# Fitting an antibody to the loops of a DUF1499 protein

How does an antibody grip a surface that is both greasy and charged? This site, on a DUF1499 domain-containing protein from Alphaproteobacteria, consisted mostly of loops in which tryptophan and phenylalanine rings mingled with lysine and arginine. Rings generally need nonpolar cover, while charges need water or polar partners.

Target sequence: MDFATLALTWKPNQFLVLPAGFAAKARAHLVSPSFGRPPDQVLDALKRVALAEPRTALLAEDRAKRRLALVQRSKTFRFPDYIDVEAVPLTGGQTALAIYSRARFGIRDFGVNRARVERWLAALKRELG

Starting antibody Fv: VH: EVQLVESGGGLVQPGGSLRLSCAASGLTDNNDNWRWVRQAPGKGLEWVSLILFDGNTSYADSVKGRFIISRHNSKNILYLQMNSLRAEDTAVYFCARDLGLGDELVWGQGTAVTVSA VL: DIQLTQSPSFLSASVGDRVTITCRASQGINDELAWYQQKPGRAPKLLIYAADILASGVPSRFSGSGSGTVFTLTISSLQPEDFATYYCQQEFRLPLTFGQGTKLEIK

Structure prediction before any mutation:
């Protein structure tokens, strides 16, 4: 996913996180925290955090571009939410994240995509300090 | 199974008003997003308006300021108040309801509106 | 506003034929595209949503594909009941917009 050209839908079923000052077409819902780790370590930690959750699977990984694509399915009807991630190197040895989490179907997600991303970011802060 | 029935169409003069209704019957899902779509004689489909579960509304530019979408939650009825009607508003008006599972829409059979002097 | 252009606008085909209808968007819409079938005097019927997902009760001879700006509806073997007008619709941005339609007639 190219986060610089990403355009959001009108639907309240998506959540976008971008690094501070990231040049993008869409307005993020949340500014990413920074981590004092190399991009590959931040990305590997996010992958572990995500894959520890139920009904969550890795769809694709591009290590050269520092990107992940994941799916998490709802419990009863197995409806997919897609999550794209990019680890973005910053100055001073810092790394931030671009994350886009959205439902594939429906208009509303009852806050599920926001809650997922905030939960993952909190887990990363605990793990990476 | 959800079924939708529109009513309130008819013949009206330019500048007049009509209120369309769309009543839902059968087992209803937890989804309460609704929309109106119209089709002029011999023409394609045109989105008119929508109302979301949270009450937010949106309108096509051609009807903005003249049409008002609303609903009665306890009666499962959708309304379209059409004011300052014009000849180009002549169409069959369909309501559609978003079922809560898998983005499926249920459509009514339409109600005809004719705006003519 | 996002414009959708269907091609062809008119198609004549025989029972048993494979037909393909194309919908082009004026800007990227990801997979936020639906296909509808409409017979004269009837409401539209949803065939495909999210570009490639069959709606409930739709025969498997219908399929959708595409992402971004170009989308196709394919009917693998036409049946007599498939002669109708077909519309694409984008769900990416308001205002929601439809293609101009493709009328599919019996040859």
């Amino acid at each position: 996913m190219d986060f610089a050209t990403l355009a959001l839908t009108w639907k309240p079923n998506q959540f976008l996180v971008l690094p501070a000052g990231f040049a993008a077409k869409a307005r993020a819902h949340l500014v990413s925290p920074s981590f004092g780790r190399p991009p590959d370590q931040v990305l590997d930690a996010l992958k572990r955090v995500a894959l520890a959750e139920p009904r969550t699977a890795l769809l694709a990984e591009d290590r050269a571009k520092r990107r992940l694509a994941l799916v998490q399915r709802s419990k009863t009807f197995r409806f997919p939410d897609y999550i794209d991630v990019e680890a973005v190197p910053l100055t001073g040895g810092q790394t931030a994240l671009a994350i886009y989490s959205r439902a594939r179907f429906g208009i509303r997600d009852f806050g599920v995509n926001r809650a997922r991303v905030e939960r993952w970011l909190a887990a990363l802060k605990r793990e990476l300090g | 199974e959800v079924q939708l029935v529109e009513s309130g169409g008819g013949l009206v003069q330019p500048g007049g008003s009509l209120r369309l209704s769309c009543a839902a019957s059968g087992l209803t899902d937890n989804n309460d997003n609704w929309r109106w779509v119209r089709q002029a004689p011999g023409k394609g489909l045109e989105w008119v308006s929508l109302i979301l579960f949270d009450g937010n509304t949106s309108y096509a530019d051609s009807v903005k300021g003249r049409f008002i979408i609303s609903r009665h939650n306890s009666k499962n009825i959708l309304y379209l108040q059409m004011n300052s009607l014009r000849a180009e508003d002549t169409a069959v008006y369909f309501c559609a309801r978003d079922l809560g599972l898998g983005d499926e829409l249920v459509w009514g059979q339409g109600t005809a509106v004719t705006v003519s002097a | 506003d996002i414009q959708l252009t269907q091609s062809p606008s008119f198609l004549s085909a025989s029972v048993g034929d494979r037909v393909t209808i194309t919908c082009r968007a004026s800007q990227g819409i990801n997979d936020e595209l639906a296909w509808y079938q409409q017979k004269p005097g009837r409401a539209p019927k949803l065939l495909i949503y999210a570009a490639d997902i069959l709606a409930s009760g739709v025969p498997s001879r219908f399929s959708g594909s595409g992402s971004g700006t170009v989308f196709t509806l394919t009917i693998s073997s036409l049946q007599p009941e498939d002669f109708a007008t077909y519309y694409c619709q984008q769900e990416f941005r308001l205002p929601l917009t439809f293609g101009q339609g493709t009328k599919l007639e019996i040859k």

All structures and effects on binding here were computational calls from a modelled interface, not measurements. Antibody residues are labelled heavy or light and numbered sequentially along each chain; all others belong to the target.

## Around the target's phenylalanines

Round 1 paired heavy p.Leu101Phe with light p.Arg93Met. The leucine had rested against target Phe77 and Phe79, and the arginine had hydrogen-bonded to the Leu8 backbone. Predicted affinity weakened sharply. The variant could not be placed reliably, leaving the cause unclear.

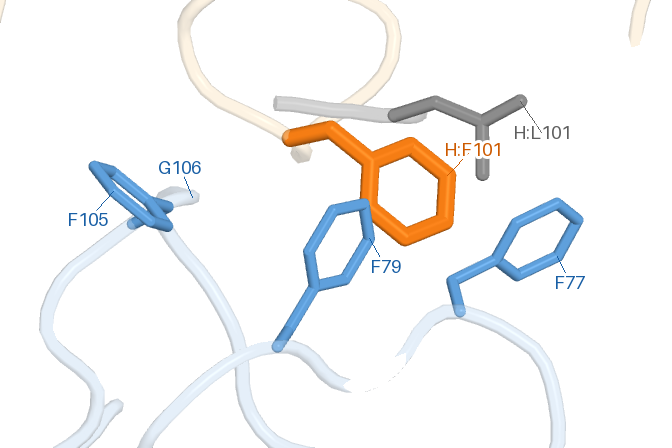
Heavy p.Leu101Phe overlaid on the earlier pose near target Phe77 and Phe79, with the old side chain gray, the new orange and the target blue. Throughout, dashed lines are the polar contacts of just the one model drawn; a bond that most other predictions lack is treated as absent in the text.

Round 2 combined heavy p.Gly102Lys, at a glycine grazing target Phe79 and Phe105, with light p.Tyr49Phe, at a framework ring lying against Phe105. If tested, this pair should come out behind the working design. No dependable pose emerged, though lysine might have been an awkward neighbor for those rings.

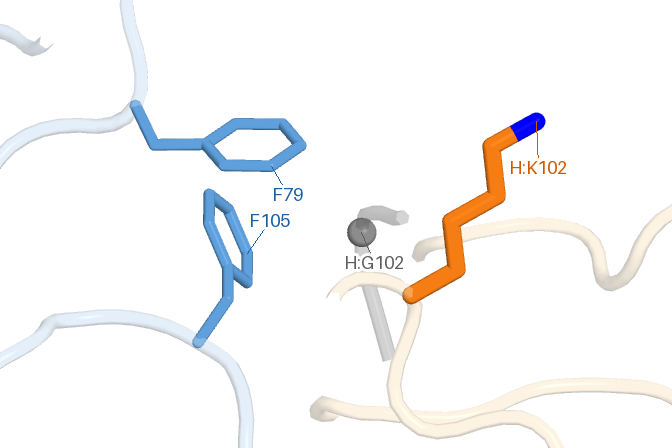
Heavy p.Gly102Lys near target Phe79 and Phe105.

## Along the loop from Arg104 to Arg108

Round 3 introduced heavy p.Asn30Asp and heavy p.Asn33Ala. The first asparagine had no lasting contact, and the second brushed target Ile107. Compared with the working design, the pair was predicted to enhance affinity greatly, and it was kept. Heavy Asp30 just reached Arg108, heavy Ala33 still brushed Ile107, and heavy Asp32 now nestled against that isoleucine. Charge attraction and a resettled CDR-H1 may both have helped.

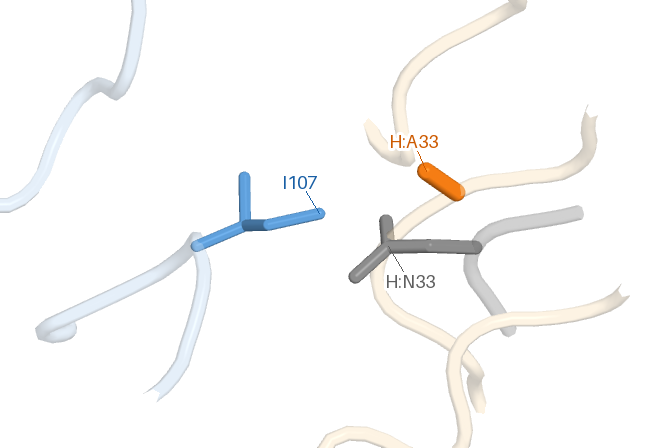
Heavy p.Asn33Ala beside target Ile107.

Round 4 made light p.Asp52Asn and light p.Ile53Thr, where the old residues had formed a salt bridge to target Arg104 and leaned on Phe105, respectively. The computed change in binding was an increase, and both mutations were carried forward. Light Asn52 hydrogen-bonded to Arg104, as did the light Ala50 backbone, while light Thr53 skimmed Arg104 and Phe105. Neutral hydrogen bonds apparently could replace the ion pair.

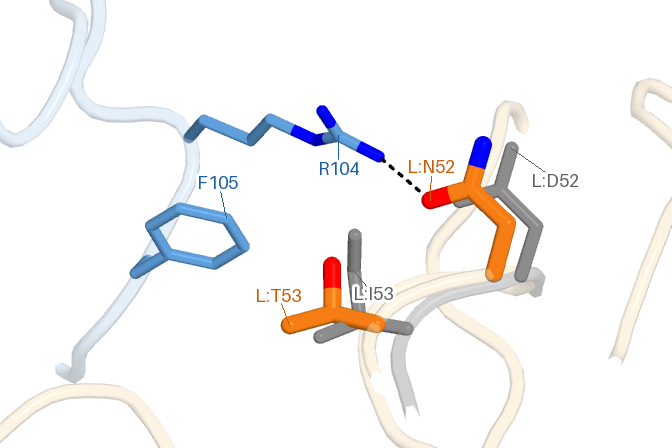
Light p.Asp52Asn and p.Ile53Thr by target Arg104 and Phe105.

Round 5 tried heavy p.Asp103Asn, at a hydrogen bond to the target Gly106 backbone, with light p.Thr53Val, at that glancing threonine. Predicted affinity stayed about as it was, so the working design stood. Asparagine kept the bond, suggesting that charge was dispensable there, and valine settled against Phe105.

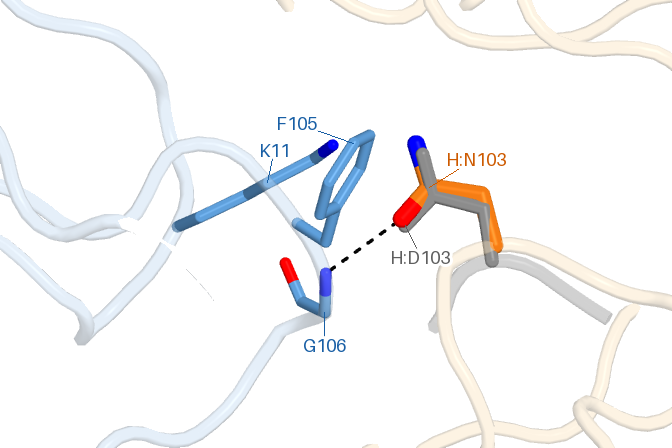
Heavy p.Asp103Asn with target Lys11, Phe105 and Gly106.

## Around Trp10, Lys11 and Pro12

Round 6 brought heavy p.Phe53Glu and light p.Leu96Tyr. The phenylalanine had covered target Pro12 and Arg108, and the leucine had touched Trp10. In a test, the pair would be expected to fall far behind. Glutamate formed a salt bridge with Arg108 and tyrosine still met Trp10, but heavy Leu52 left Trp10, and heavy Asp32 and Asp98 left Ile107. New ion pairs seemingly could not repay the disrupted packing.

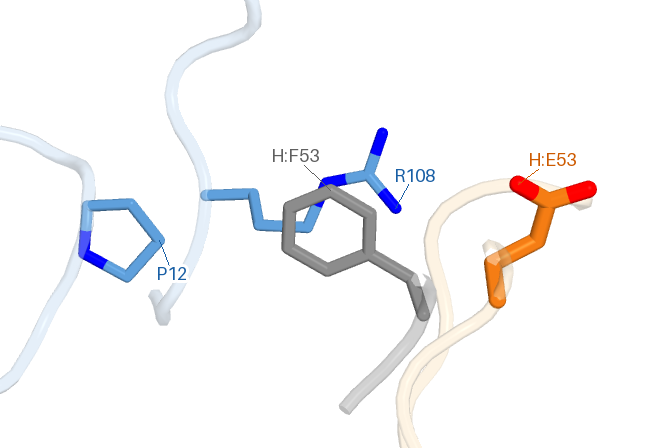
Heavy p.Phe53Glu near target Pro12 and Arg108.

Round 7 joined heavy p.Asn31Ile, at the fringe of target Arg108, to light p.Glu91Tyr, whose backbone had hydrogen-bonded to Trp10. Relative to the working design, affinity was predicted to drop steeply. Both positions kept those contacts, but light Phe92 lost its backbone bond to Trp10 and light Glu32 slipped off Thr9. The bulky tyrosine may have nudged its neighbors aside.

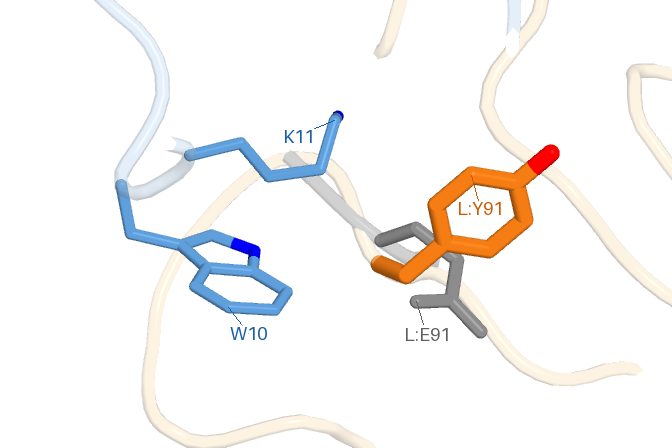
Light p.Glu91Tyr by target Trp10 and Lys11.

## The light chain's face

Round 8 made light p.Glu32Asp and light p.Tyr49Asp. The glutamate had touched target Thr9 and paired with Lys11; the tyrosine had lain against Phe105. The computed effect was a large decrease in binding. Light Asp32 held Lys11 but not Thr9, light Asp49 found no stable partner, and heavy Leu101 lost Phe77 and Phe79. Short carboxylates probably made poor substitutes for the lost packing surface.

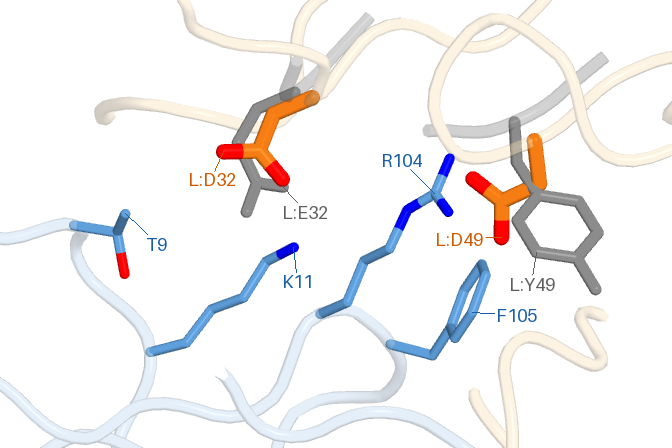
Light p.Glu32Asp and p.Tyr49Asp with target Thr9, Lys11, Arg104 and Phe105.

Round 9 coupled heavy p.Asn31Asp, beside target Arg108, with light p.Ala50Trp, where alanine had touched Phe105 and bonded to Arg104 through its backbone. Modelled affinity weakened greatly. Aspartate gained a salt bridge to Arg108 and tryptophan lay against Arg104 and Phe105, yet light positions 50 and 52 lost their hydrogen bonds to Arg104, and heavy Asp32 left Ile107. The indole was plausibly too large.

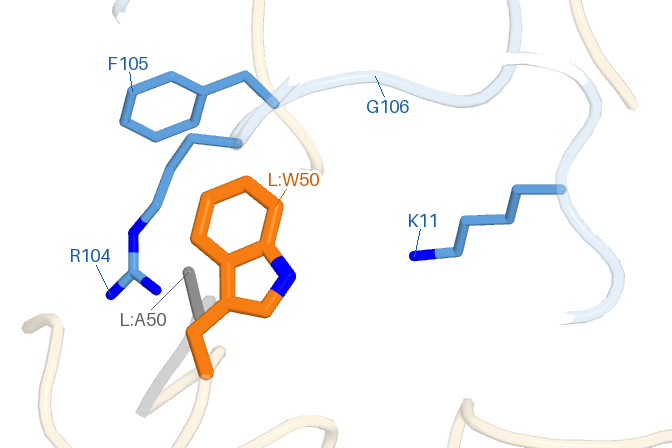
Light p.Ala50Trp among target Lys11, Arg104, Phe105 and Gly106.

Round 10 combined light p.Asn52Glu, at the hydrogen bond to target Arg104, with light p.Glu91Tyr, again at the backbone link to Trp10. If tested, it should trail the working design badly. Light Glu52 made no lasting contact, and the Thr9 contact and light Phe92 backbone bond vanished as in round 7. That repetition cast suspicion on the tyrosine.

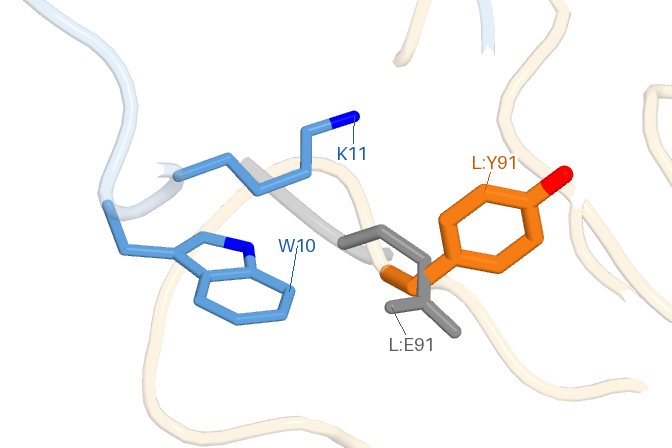
Light p.Glu91Tyr next to target Trp10 and Lys11.

Round 11 paired heavy p.Asp98Pro with light p.Tyr49Trp, replacing residues that had rested on target Ile107 and Phe105, respectively. Against the working design, a severe reduction in affinity was predicted. Proline lost Ile107. Tryptophan kept Phe105, but light Ala50 lost that ring, and both it and light Asn52 let go of Arg104. Crowding, or a proline-altered CDR-H3, could have been responsible.

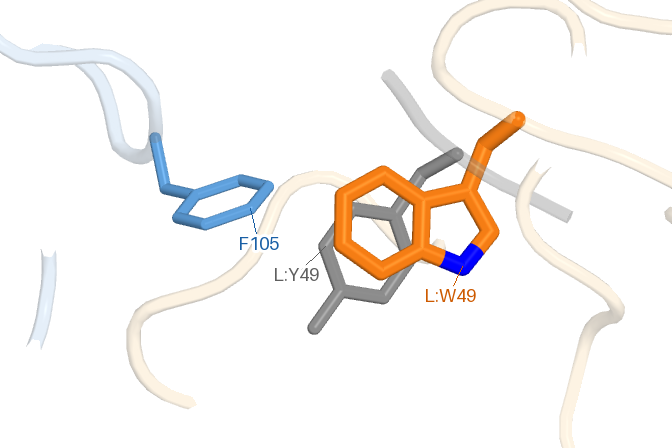
Light p.Tyr49Trp against target Phe105.

## The heavy loops and their neighbors

Round 12 revisited heavy p.Leu101Phe, at target Phe77 and Phe79, alongside light p.Arg93Phe, where arginine by then only skimmed Ala7, Leu8 and Trp10. Computed binding showed essentially no change, and neither mutation was adopted. Both rings reproduced the old contacts. Round 1's result therefore probably reflected its methionine or the earlier background, rather than phenylalanine alone.

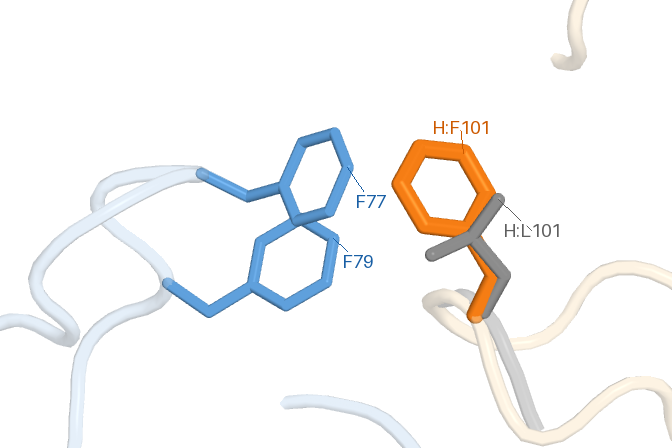
Heavy p.Leu101Phe with target Phe77 and Phe79.

Round 13 introduced heavy p.Leu52Ile, at a contact with target Trp10, and heavy p.Leu105Lys, which had no regular target partner. Predicted affinity improved, and this became the working design. Isoleucine spanned Trp10 and Pro12, and heavy Asp32 gained packing and a hydrogen bond with Arg108, though light Glu32 left Thr9. Isoleucine's branching may have fitted better; lysine made no steady contact to explain a contribution.

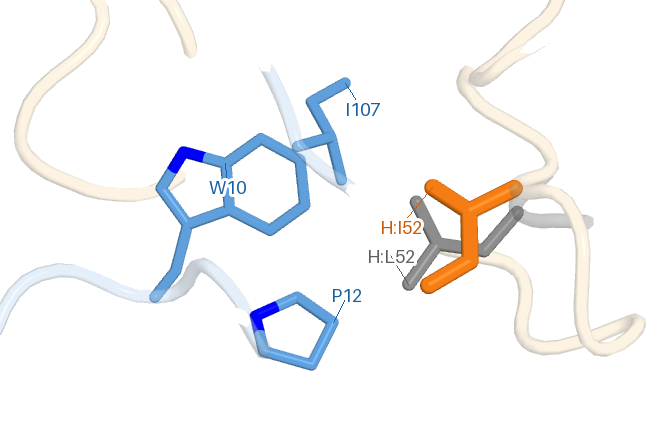
Heavy p.Leu52Ile near target Trp10, Pro12 and Ile107.

Round 14 made heavy p.Phe53Gly and heavy p.Gly102Leu. The ring had covered target Pro12, Ile107 and Arg108, while the glycine had grazed Phe79, Phe105 and Gly106. Tested together, they would be expected to finish far behind. Leucine reached Phe79, but the new glycine scarcely met Arg108. Heavy Asp30 lost its Arg108 salt bridge and heavy Asp32 lost Ile107, suggesting that the ring had supported CDR-H1.

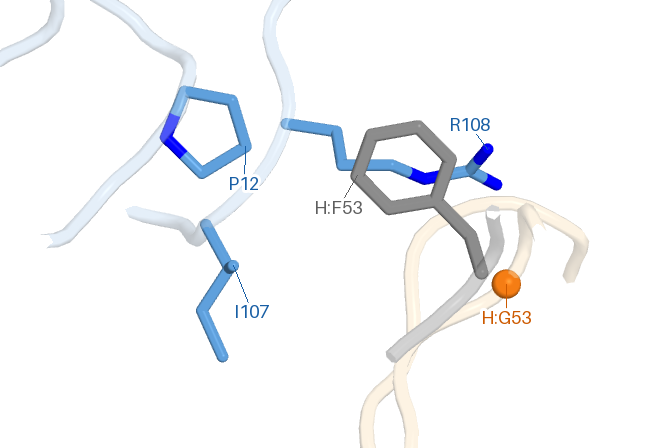
Heavy p.Phe53Gly by target Pro12, Ile107 and Arg108.

Round 15 combined heavy p.Asp30Pro, at that salt bridge, with heavy p.Phe53Ser, at the same ring. Compared with the working design, the pair was predicted to reduce affinity. Serine hydrogen-bonded to target Arg108, but proline made no lasting contact and heavy Asp32 lost its bonds to the Ile107 and Arg108 backbone. A small polar group seemed unable to replace the ring.

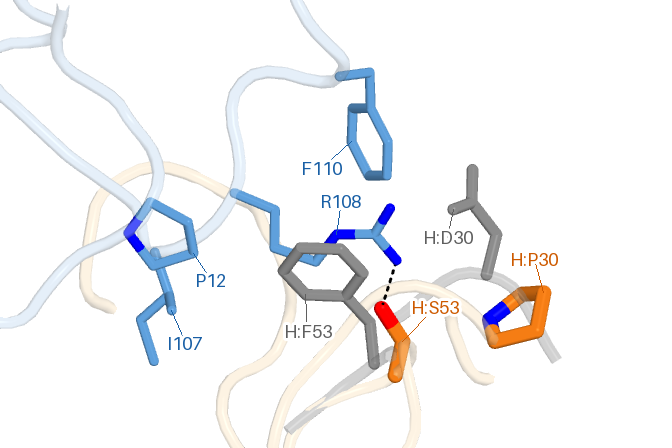
Heavy p.Phe53Ser and p.Asp30Pro with target Pro12, Ile107, Arg108 and Phe110.

## What this target wants

The best design came from round 13, with a confidently modelled interface and predicted binding far better than the start. It carried heavy p.Asn30Asp, p.Asn33Ala, p.Leu52Ile and p.Leu105Lys, plus light p.Asp52Asn and p.Ile53Thr.

Final sequence: VH: EVQLVESGGGLVQPGGSLRLSCAASGLTDDNDAWRWVRQAPGKGLEWVSLIIFDGNTSYADSVKGRFIISRHNSKNILYLQMNSLRAEDTAVYFCARDLGLGDEKVWGQGTAVTVSA VL: DIQLTQSPSFLSASVGDRVTITCRASQGINDELAWYQQKPGRAPKLLIYAANTLASGVPSRFSGSGSGTVFTLTISSLQPEDFATYYCQQEFRLPLTFGQGTKLEIK

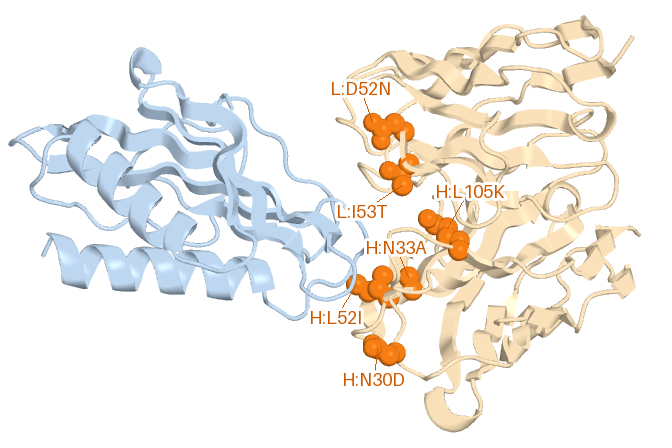
The final complex, with the target pale blue, the antibody pale orange and mutated side chains as orange spheres.

The predictions favored aliphatic cover for target Trp10, from heavy Leu50 and Ile52 and light Leu94 and Leu96, with backbone bonds from light Glu91 and Phe92. They favored an aromatic ring at heavy 53 over Pro12, Ile107 and Arg108, and leucine or phenylalanine at heavy 101 against Phe77 and Phe79. Phe105 suited light Tyr49 and a small light Ala50.

Among polar contacts, they favored acids at heavy 30 for Arg108, light 31 for Arg104 and light 32 for Lys11, plus neutral light Asn52 for Arg104. Heavy Asp32 and Asp103 held the target's loop backbone.

Because mutations came in pairs, individual blame remained an inference. Still, the predictions argued against large rings at light 50 or 91, replacing light Tyr49 or heavy Phe53, and buying salt bridges at the expense of packing and hydrogen bonds.